# Fitting a nanobody to a Tox-URI2 domain

A tryptophan, flanked by a lysine and a leucine in a surface loop, is the landmark of this site on a Tox-URI2 domain-containing protein from Saprospirales. The site also takes in part of a helix, a strand and a loop rich in aspartate.

Target sequence: MKDHGNSNRNKKPHHLYEIRDSLDDDVFKYGISHGPVDKDGYSNRMRIQVDFLNLGVKWLRFFGRIILFDIPGRKEAKRIEREHIRKHREAHGHNPRGNIKD

Starting nanobody: QVQLAESGGGLVQAGGSLRLSCAASGRSFSTYSLGWFRQAPGKERDFVAGITSYRGTIYYADSVKGRFTITRDNYKNTLYLQMDSLKPEDTAVYYCKGFRGYYNEEDPGMVWGQGTLVTVSS

Predicted complex (target, then binder):
């Protein structure tokens, strides 16, 4: 029986990633995932988001990077993600453009 | 830790062809998404063509579509840009870029080459 991936009860190790915008050399979005990281350095969720963004602009503008590994469970991963978003907001006066809520 | 070095630039007449090479040294070449960018004097660096590591999806800027062809050879650890039907507006320094999804001190996740100059005369 599979764990629900987006549930706070998900206890699998998570990673925190960022998607960077190569035009401004800054963070476009923070995200979390619990899936395996492939040899190219992407997990599936991360890759799908980067591919979607690049297809939209029709060039390789965005790329992803994992910044924390082995976070115990989704609840802790979400807390850390929110902290990174908050710190970005404090430094720039706005959330990362891909983290629109708030 | 991949290092990239471009070659194949030079002077060519309009309508001519050039083939740029981007030789990679270091490990894990096949795990990088790769691309070509160019910068004309006084302008921002613009995307030309790219190829992803995962599915090999290829992108071209509209201005070069149908004239330029990007290929990668993982055996030779080399990225190529075949440029046909060259125009004076293609004049620029051409840069090779590699990137992947993992970051650490030994693998920065993003690397640029030094650039190679292409000049297209009328």
């Amino acid at each position: 029986m599979k764990d629900h991936g987006n549930s706070n009860r998900n206890k699998k190790p998570h990673h925190l990633y960022e998607i960077r915008d190569s035009l401004d050399d800054d963070v476009f979005k923070y995200g979390i995932s619990h899936g395996p990281v492939d040899k190219d350095g992407y997990s599936n969720r991360m890759r799908i988001q980067v591919d979607f963004l690049n297809l939209g602009v029709k060039w390789l503008r965005f790329f992803g990077r994992i910044i924390l590994f082995d976070i115990p469970g989704r609840k802790e991963a979400k807390r850390i993600e929110r902290e990174h978003i908050r710190k970005h907001r404090e430094a720039h006066g706005h959330n990362p453009r891909g983290n629109i809520k708030d | 830790q991949v290092q990239l070095a471009e070659s194949g630039g030079g002077l060519v007449q309009a309508g001519g062809s050039l083939r740029l090479s981007c030789a990679a040294s270091g490990r894990s070449f096949s795990t990088y998404s790769l691309g070509w960018f160019r910068q004309a004097p006084g302008k921002e660096r613009d995307f030309v063509a790219g190829i992803t590591s995962y599915r090999g999806t290829i992108y071209y800027a509209d201005s070069v579509k149908g004239r330029f062809t990007i290929t990668r050879d993982n055996y030779k650890n080399t990225l190529y840009l075949q440029m046909d039907s060259l125009k004076p507006e293609d004049t620029a320094v051409y840069y090779c870029k590699g990137f992947r999804g993992y970051y650490n001190e030994e693998d920065p996740g993003m690397v640029w080459g030094q650039g190679t100059l292409v000049t297209v005369s009328s």

Residues are numbered sequentially along each chain, without an antibody numbering scheme. Every structure and binding outcome here is a prediction, with no laboratory measurement behind it. Each trial modifies the current lead, the best design so far, and is compared with it.

## CDR1, CDR2 and the ends of CDR3

What does T31Q + K97R do to the starting nanobody?

It is predicted to strengthen binding, and the result becomes the current lead. In CDR1, Q31 rests against target K39 and D40, as threonine did. In CDR3, K97 only grazed target S22 and F63, whereas R97 hydrogen-bonds to S22 and the backbone of L60. Arginine's broad array of donors may help, though neither replacement is tested alone. Binder Y102 also gains contact with target V37, while binder R100 loses its bond to the target K39 backbone.

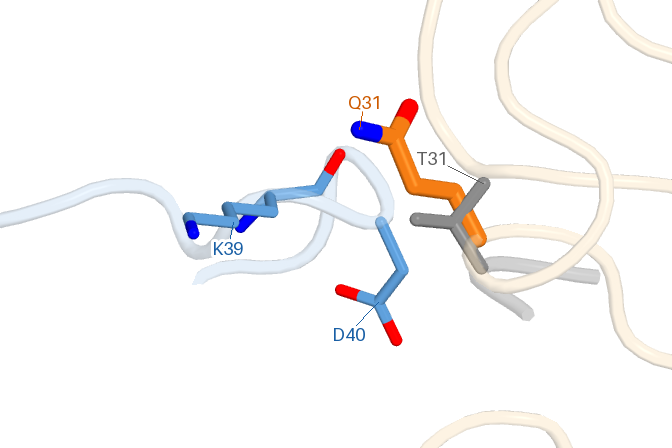
T31Q beside target K39 and D40, with the old side chain gray, the new one orange and target residues blue. Each close-up shows one of several predicted models, with close polar atoms joined by dashes; the discussion ignores those that don't recur across predictions.

How does S53A + R97K compare?

The pair underperforms in silico and is dropped. Alanine lacks the hydroxyl through which CDR2's S53 hydrogen-bonds to target D40. Binder K97 still bonds to target S22, but not to the L60 backbone. Either lost bond could contribute.

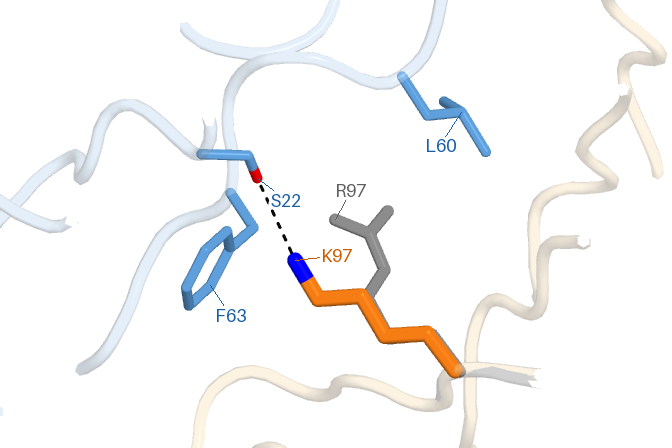
R97K with target S22, L60 and F63.

What follows from Y59H + P108H?

This variant is predicted to bind far worse. Y59 in CDR2 lies across target N54, L55, K58, W59 and L60, and the smaller histidine reaches only L60. In CDR3, H108 keeps proline's backbone hydrogen bond to target R65, so the shrunken contact at binder position 59 is the likelier cause. Binder R97 also loses its bond to target L60.

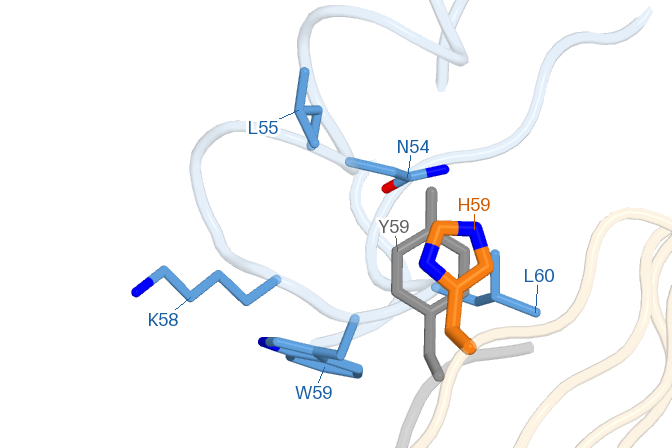
Y59H with target N54, L55, K58, W59 and L60.

## Around the aspartate-rich loop

What happens when Q31D + P108D adds negative charge?

Binding is predicted to weaken. Binder D31 still touches target K39 and D40, and binder D108 retains the backbone bond to target R65, but the link from binder R97 to target L60 disappears. A carboxylate beside target D40 may be unfavorable despite the neighboring lysine.

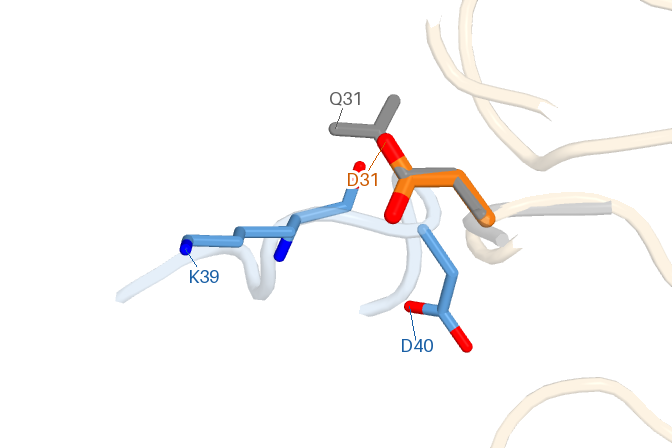
Q31D next to target K39 and D40.

Does Y54K + Y102F make a difference?

The prediction is about level, so the current lead stays. In CDR2, K54 keeps tyrosine's contact with target R47 and adds a salt bridge to D38, but brings its positive charge close to R47. In CDR3, F102 preserves the ring's packing against target V37, D40, G41 and F69 while losing the hydrogen bond to the D38 backbone. Elsewhere, binder F47 meets target L60, and binder R55 forms a salt bridge with target D51. Gains and losses may cancel.

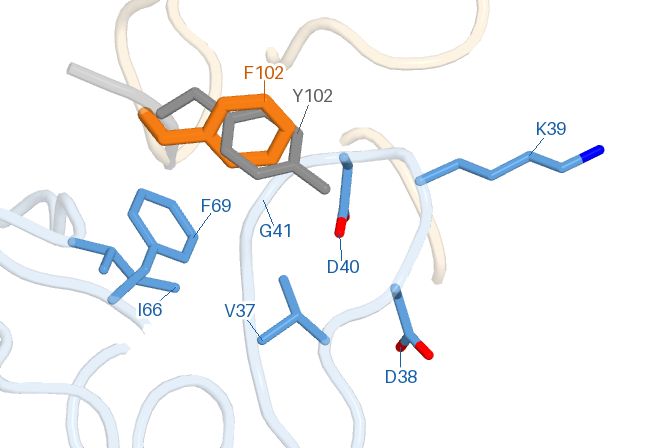
Y102F among target V37, D38, D40, G41 and F69.

How does the nanobody fare with S53R + R97M?

It underperforms by a wide margin in silico. No reliable bound arrangement emerges, so new contacts cannot be assigned. Arginine may be too large where binder S53 bonded to target D40, and methionine cannot donate the hydrogen bonds that binder R97 made to target S22 and L60.

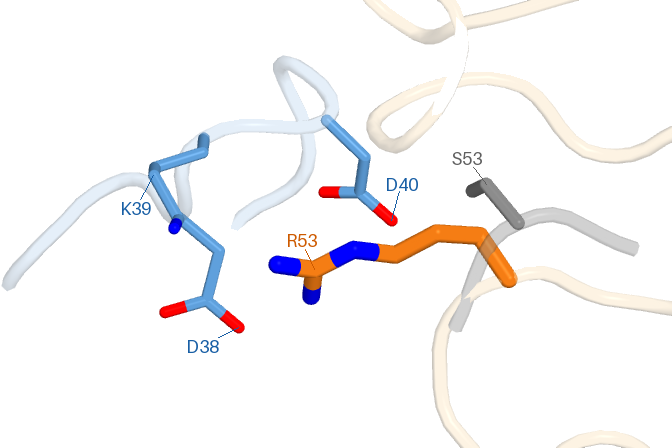
S53R with target D38, K39 and D40.

What is the effect of Y54E + F99M?

These replacements are predicted to weaken binding greatly. Binder E54 still lies against target R47, but its negative charge sits near D38 and D40, which probably repel it. In CDR3, M99 touches target L60 as well as F63, which phenylalanine already reached. Binder R97, Y102 and Y103 lose their contacts with target L60, V37 and R65, respectively.

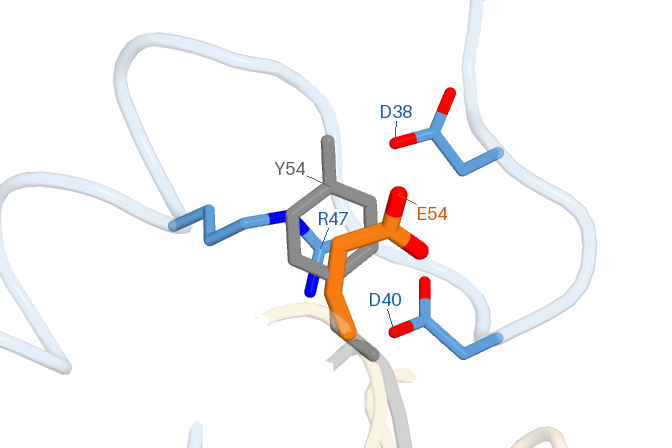
Y54E near target D38, D40 and R47.

## The middle of CDR3 and its neighbors

Where does F99I + G101K leave the design?

It is predicted to bind far worse, and its placement on the target is uncertain. In the current lead, F99 contacts target F63, while G101 hydrogen-bonds backbone to backbone with target D40 and I66. Such a close approach may leave no room for a lysine side chain, although the branched isoleucine could also contribute.

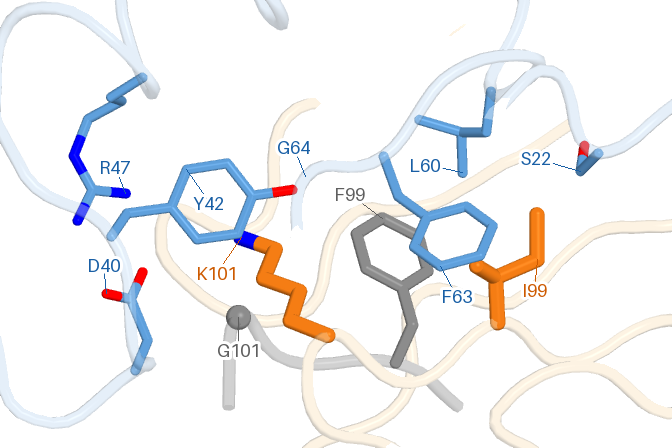
F99I + G101K with target residues including D40, Y42, L60, F63 and G64.

What comes of introducing tyrosines through I51Y + R100Y?

The variant heavily underperforms in silico. Y51 in CDR2 only brushes target L60, like the isoleucine before it. Binder R100 made only glancing contacts, whereas Y100 bonds to the target K39 backbone and leans on D40. Binder R55 gains a salt bridge to target D51 and binder F99 reaches target S22, but binder R97 loses its bond to target L60. These contacts do not readily explain so large a decline.

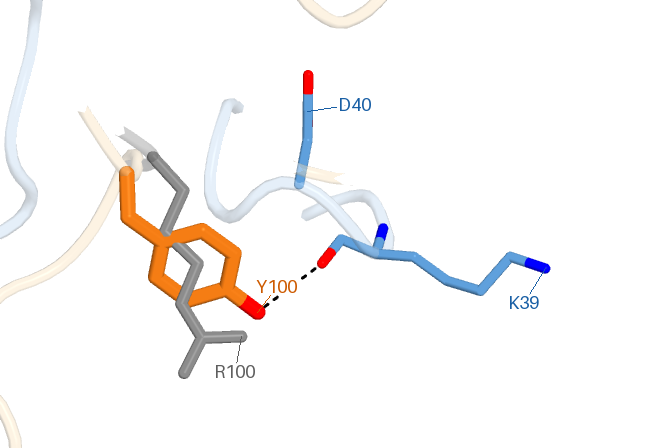
R100Y beside target K39 and D40.

How does S53Y + G101D turn out?

Much weaker binding is predicted, with no dependable model of the complex. Both replacements enlarge small binder residues that hydrogen-bond to target D40, so crowding is plausible. Aspartate could also bring like charges together.

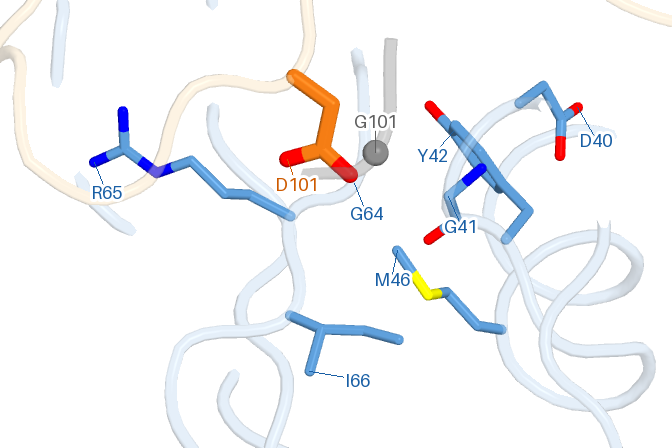
G101D with target residues including D40, G41, Y42 and I66.

And what of L34W + Y102D?

This design is predicted to bind far worse. In CDR1, W34 hardly reaches target L60, just as leucine hardly did. Binder D102 gives up tyrosine's packing against target V37, D40, G41 and F69 and its bond to the D38 backbone, merely skimming G41, R65 and I66. Losing the ring probably matters, though the bulky tryptophan might disturb the nanobody itself. Binder R100 regains its bond to target K39, while binder R97 and P108 lose theirs to target L60 and R65.

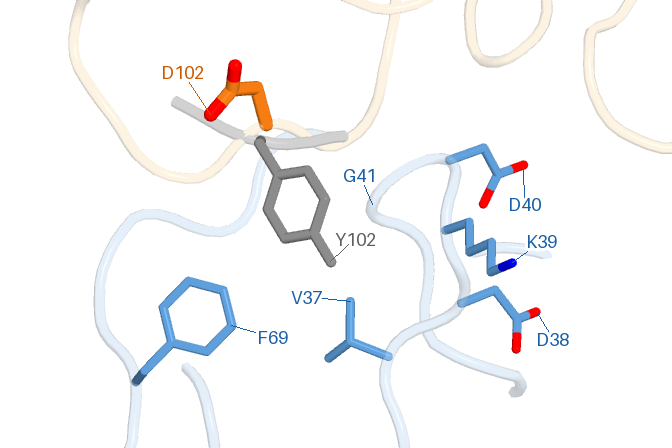
Y102D with target V37 through G41 and F69.

What does Y54L + F99Q bring?

It outperforms the current lead in silico and takes its place. Binder Y54 contacted target R47, and L54 also fits against D38 and D40 without adding charge. Binder Q99 keeps phenylalanine's contact with target F63, adds packing against Y42, and hydrogen-bonds to Y42 and the G64 backbone. Its amide seems to satisfy polar groups that a phenyl ring cannot, but the credit belongs to the pair. Binder F47 and S53 also gain packing against target L60 and D40, respectively.

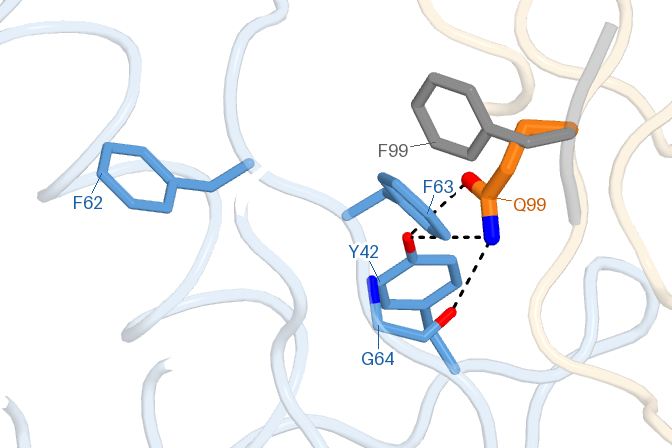
F99Q with target Y42, F62, F63 and G64.

How does the current lead respond to G101K + Y103L?

The replacements are predicted to weaken binding sharply, and no trustworthy binding geometry results. Lysine again displaces the binder glycine that pairs with the target backbone at D40 and I66, while leucine removes the ring that binder Y103 laid against target R65. The recurring pattern suggests a need for glycine, although G101 is never replaced alone.

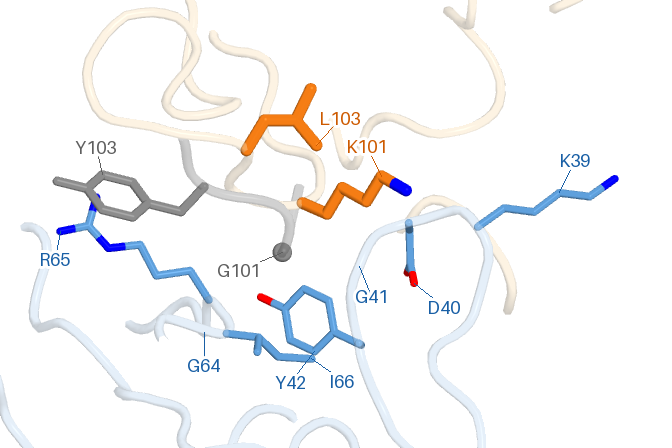
G101K + Y103L with target residues including D40, Y42, R65 and I66.

What changes with L54R + Q99W?

The variant is predicted to bind worse. Where leucine was neutral, binder R54 forms a salt bridge with target D38 but lies against the like-charged R47. Binder W99 contacts target L60 and F63 without glutamine's hydrogen bonds, a plausible cost. Binder Y102 also loses its hold on target V37, D38 and D40.

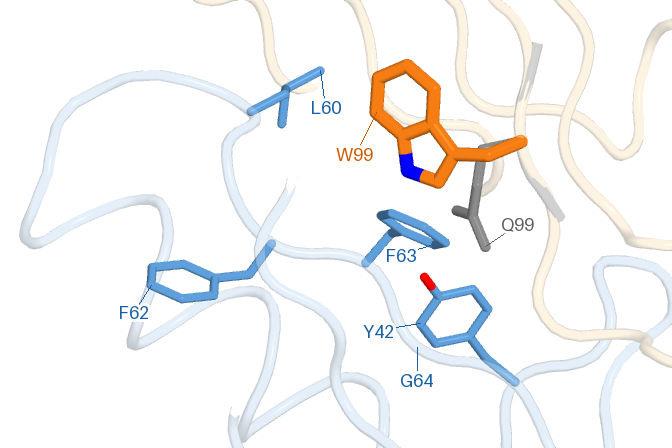
Q99W with target Y42, L60, F62, F63 and G64.

## Around the tryptophan loop

What happens when Q31K + Y59R adds positive charge?

The design underperforms severely in silico, and the nanobody shifts on the target. Binder K31 has no stable contact where glutamine met target K39 and D40. Binder R59 trades tyrosine's broad patch around target W59 for packing and a backbone hydrogen bond at target F52. Binder F47, S53 and L54 lose packing too, suggesting that the original pair helps set the orientation.

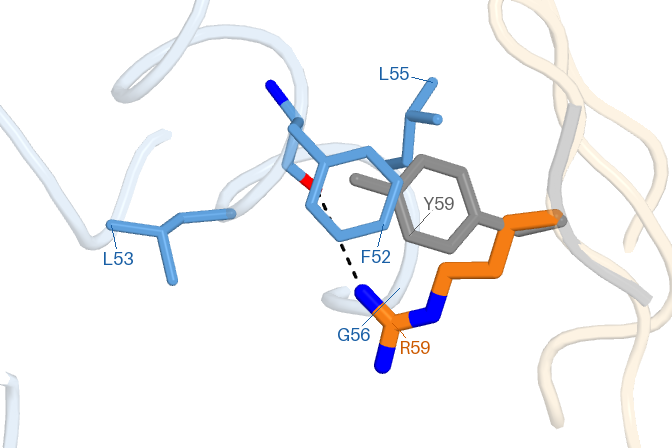
Y59R near target F52, L53, L55 and G56, with the old binder laid onto the new pose.

How does R97K + Q99I perform?

It is predicted to bind much worse. Binder K97 loses arginine's bond to the target L60 backbone and only grazes S22. Binder I99 retains contact with target F63, but its side chain cannot hydrogen-bond to Y42 or G64. Binder Y102 again loses target V37, D38 and D40, and a new bond from binder Q31 to the target K39 backbone apparently fails to compensate.

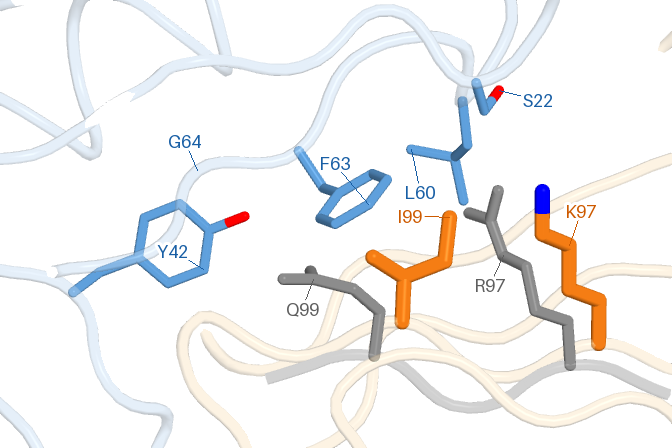
R97K + Q99I with target S22, Y42, L60, F63 and G64.

What results from T52I + P108S?

The pair is predicted to weaken binding and is not kept. In CDR2, I52 settles against target L60, which threonine scarcely reached, while binder S108, like proline in the current lead, only skims target R65. Binder Q31, L54 and Y59 lose contact with target D40, R47 and N54, respectively, so a local gain may come at the expense of the wider fit.

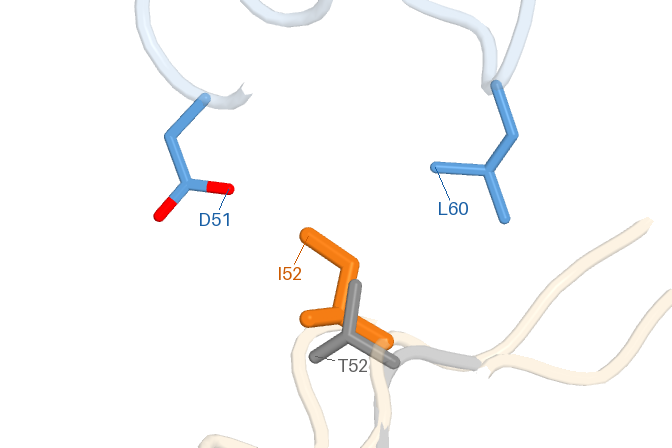
T52I with target D51 and L60.

## The whole interface

The best design carries T31Q + Y54L + K97R + F99Q. It is predicted to bind far better than the starting nanobody, with moderate confidence in the modelled interface.

Final nanobody: QVQLAESGGGLVQAGGSLRLSCAASGRSFSQYSLGWFRQAPGKERDFVAGITSLRGTIYYADSVKGRFTITRDNYKNTLYLQMDSLKPEDTAVYYCRGQRGYYNEEDPGMVWGQGTLVTVSS

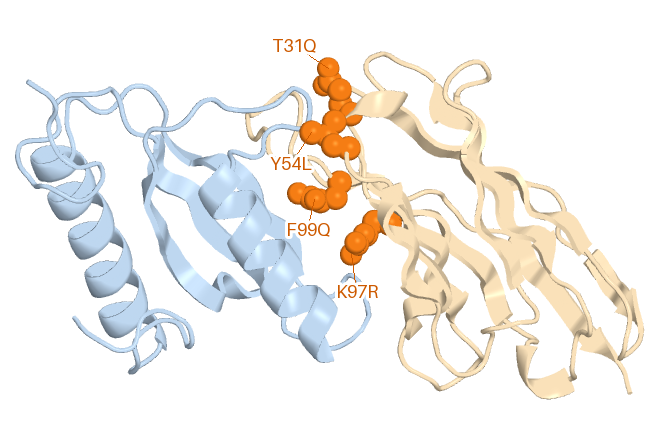
The final complex, with the target pale blue, the binder pale orange and side chains that differ from the start as orange spheres.

Because replacements come in pairs, preferences at single positions are inferences. The predictions favor aromatic anchors on the binder: tyrosine at 59 across the target's tryptophan loop, and tyrosine, or perhaps phenylalanine, at 102 against target V37, D40, G41 and F69. They favor small residues beside target D40, namely binder S53 and G101, with uncharged L54 nearby. In CDR3, they favor side chains that hydrogen-bond to the target, with R97 reaching the target L60 backbone and Q99 reaching target Y42 and G64.

The predictions argue against bulk at binder positions 53 and 101, acidic residues facing the aspartate-rich loop, giving up Y59 or the ring at 102, and exchanging Q99 for a hydrophobic side chain.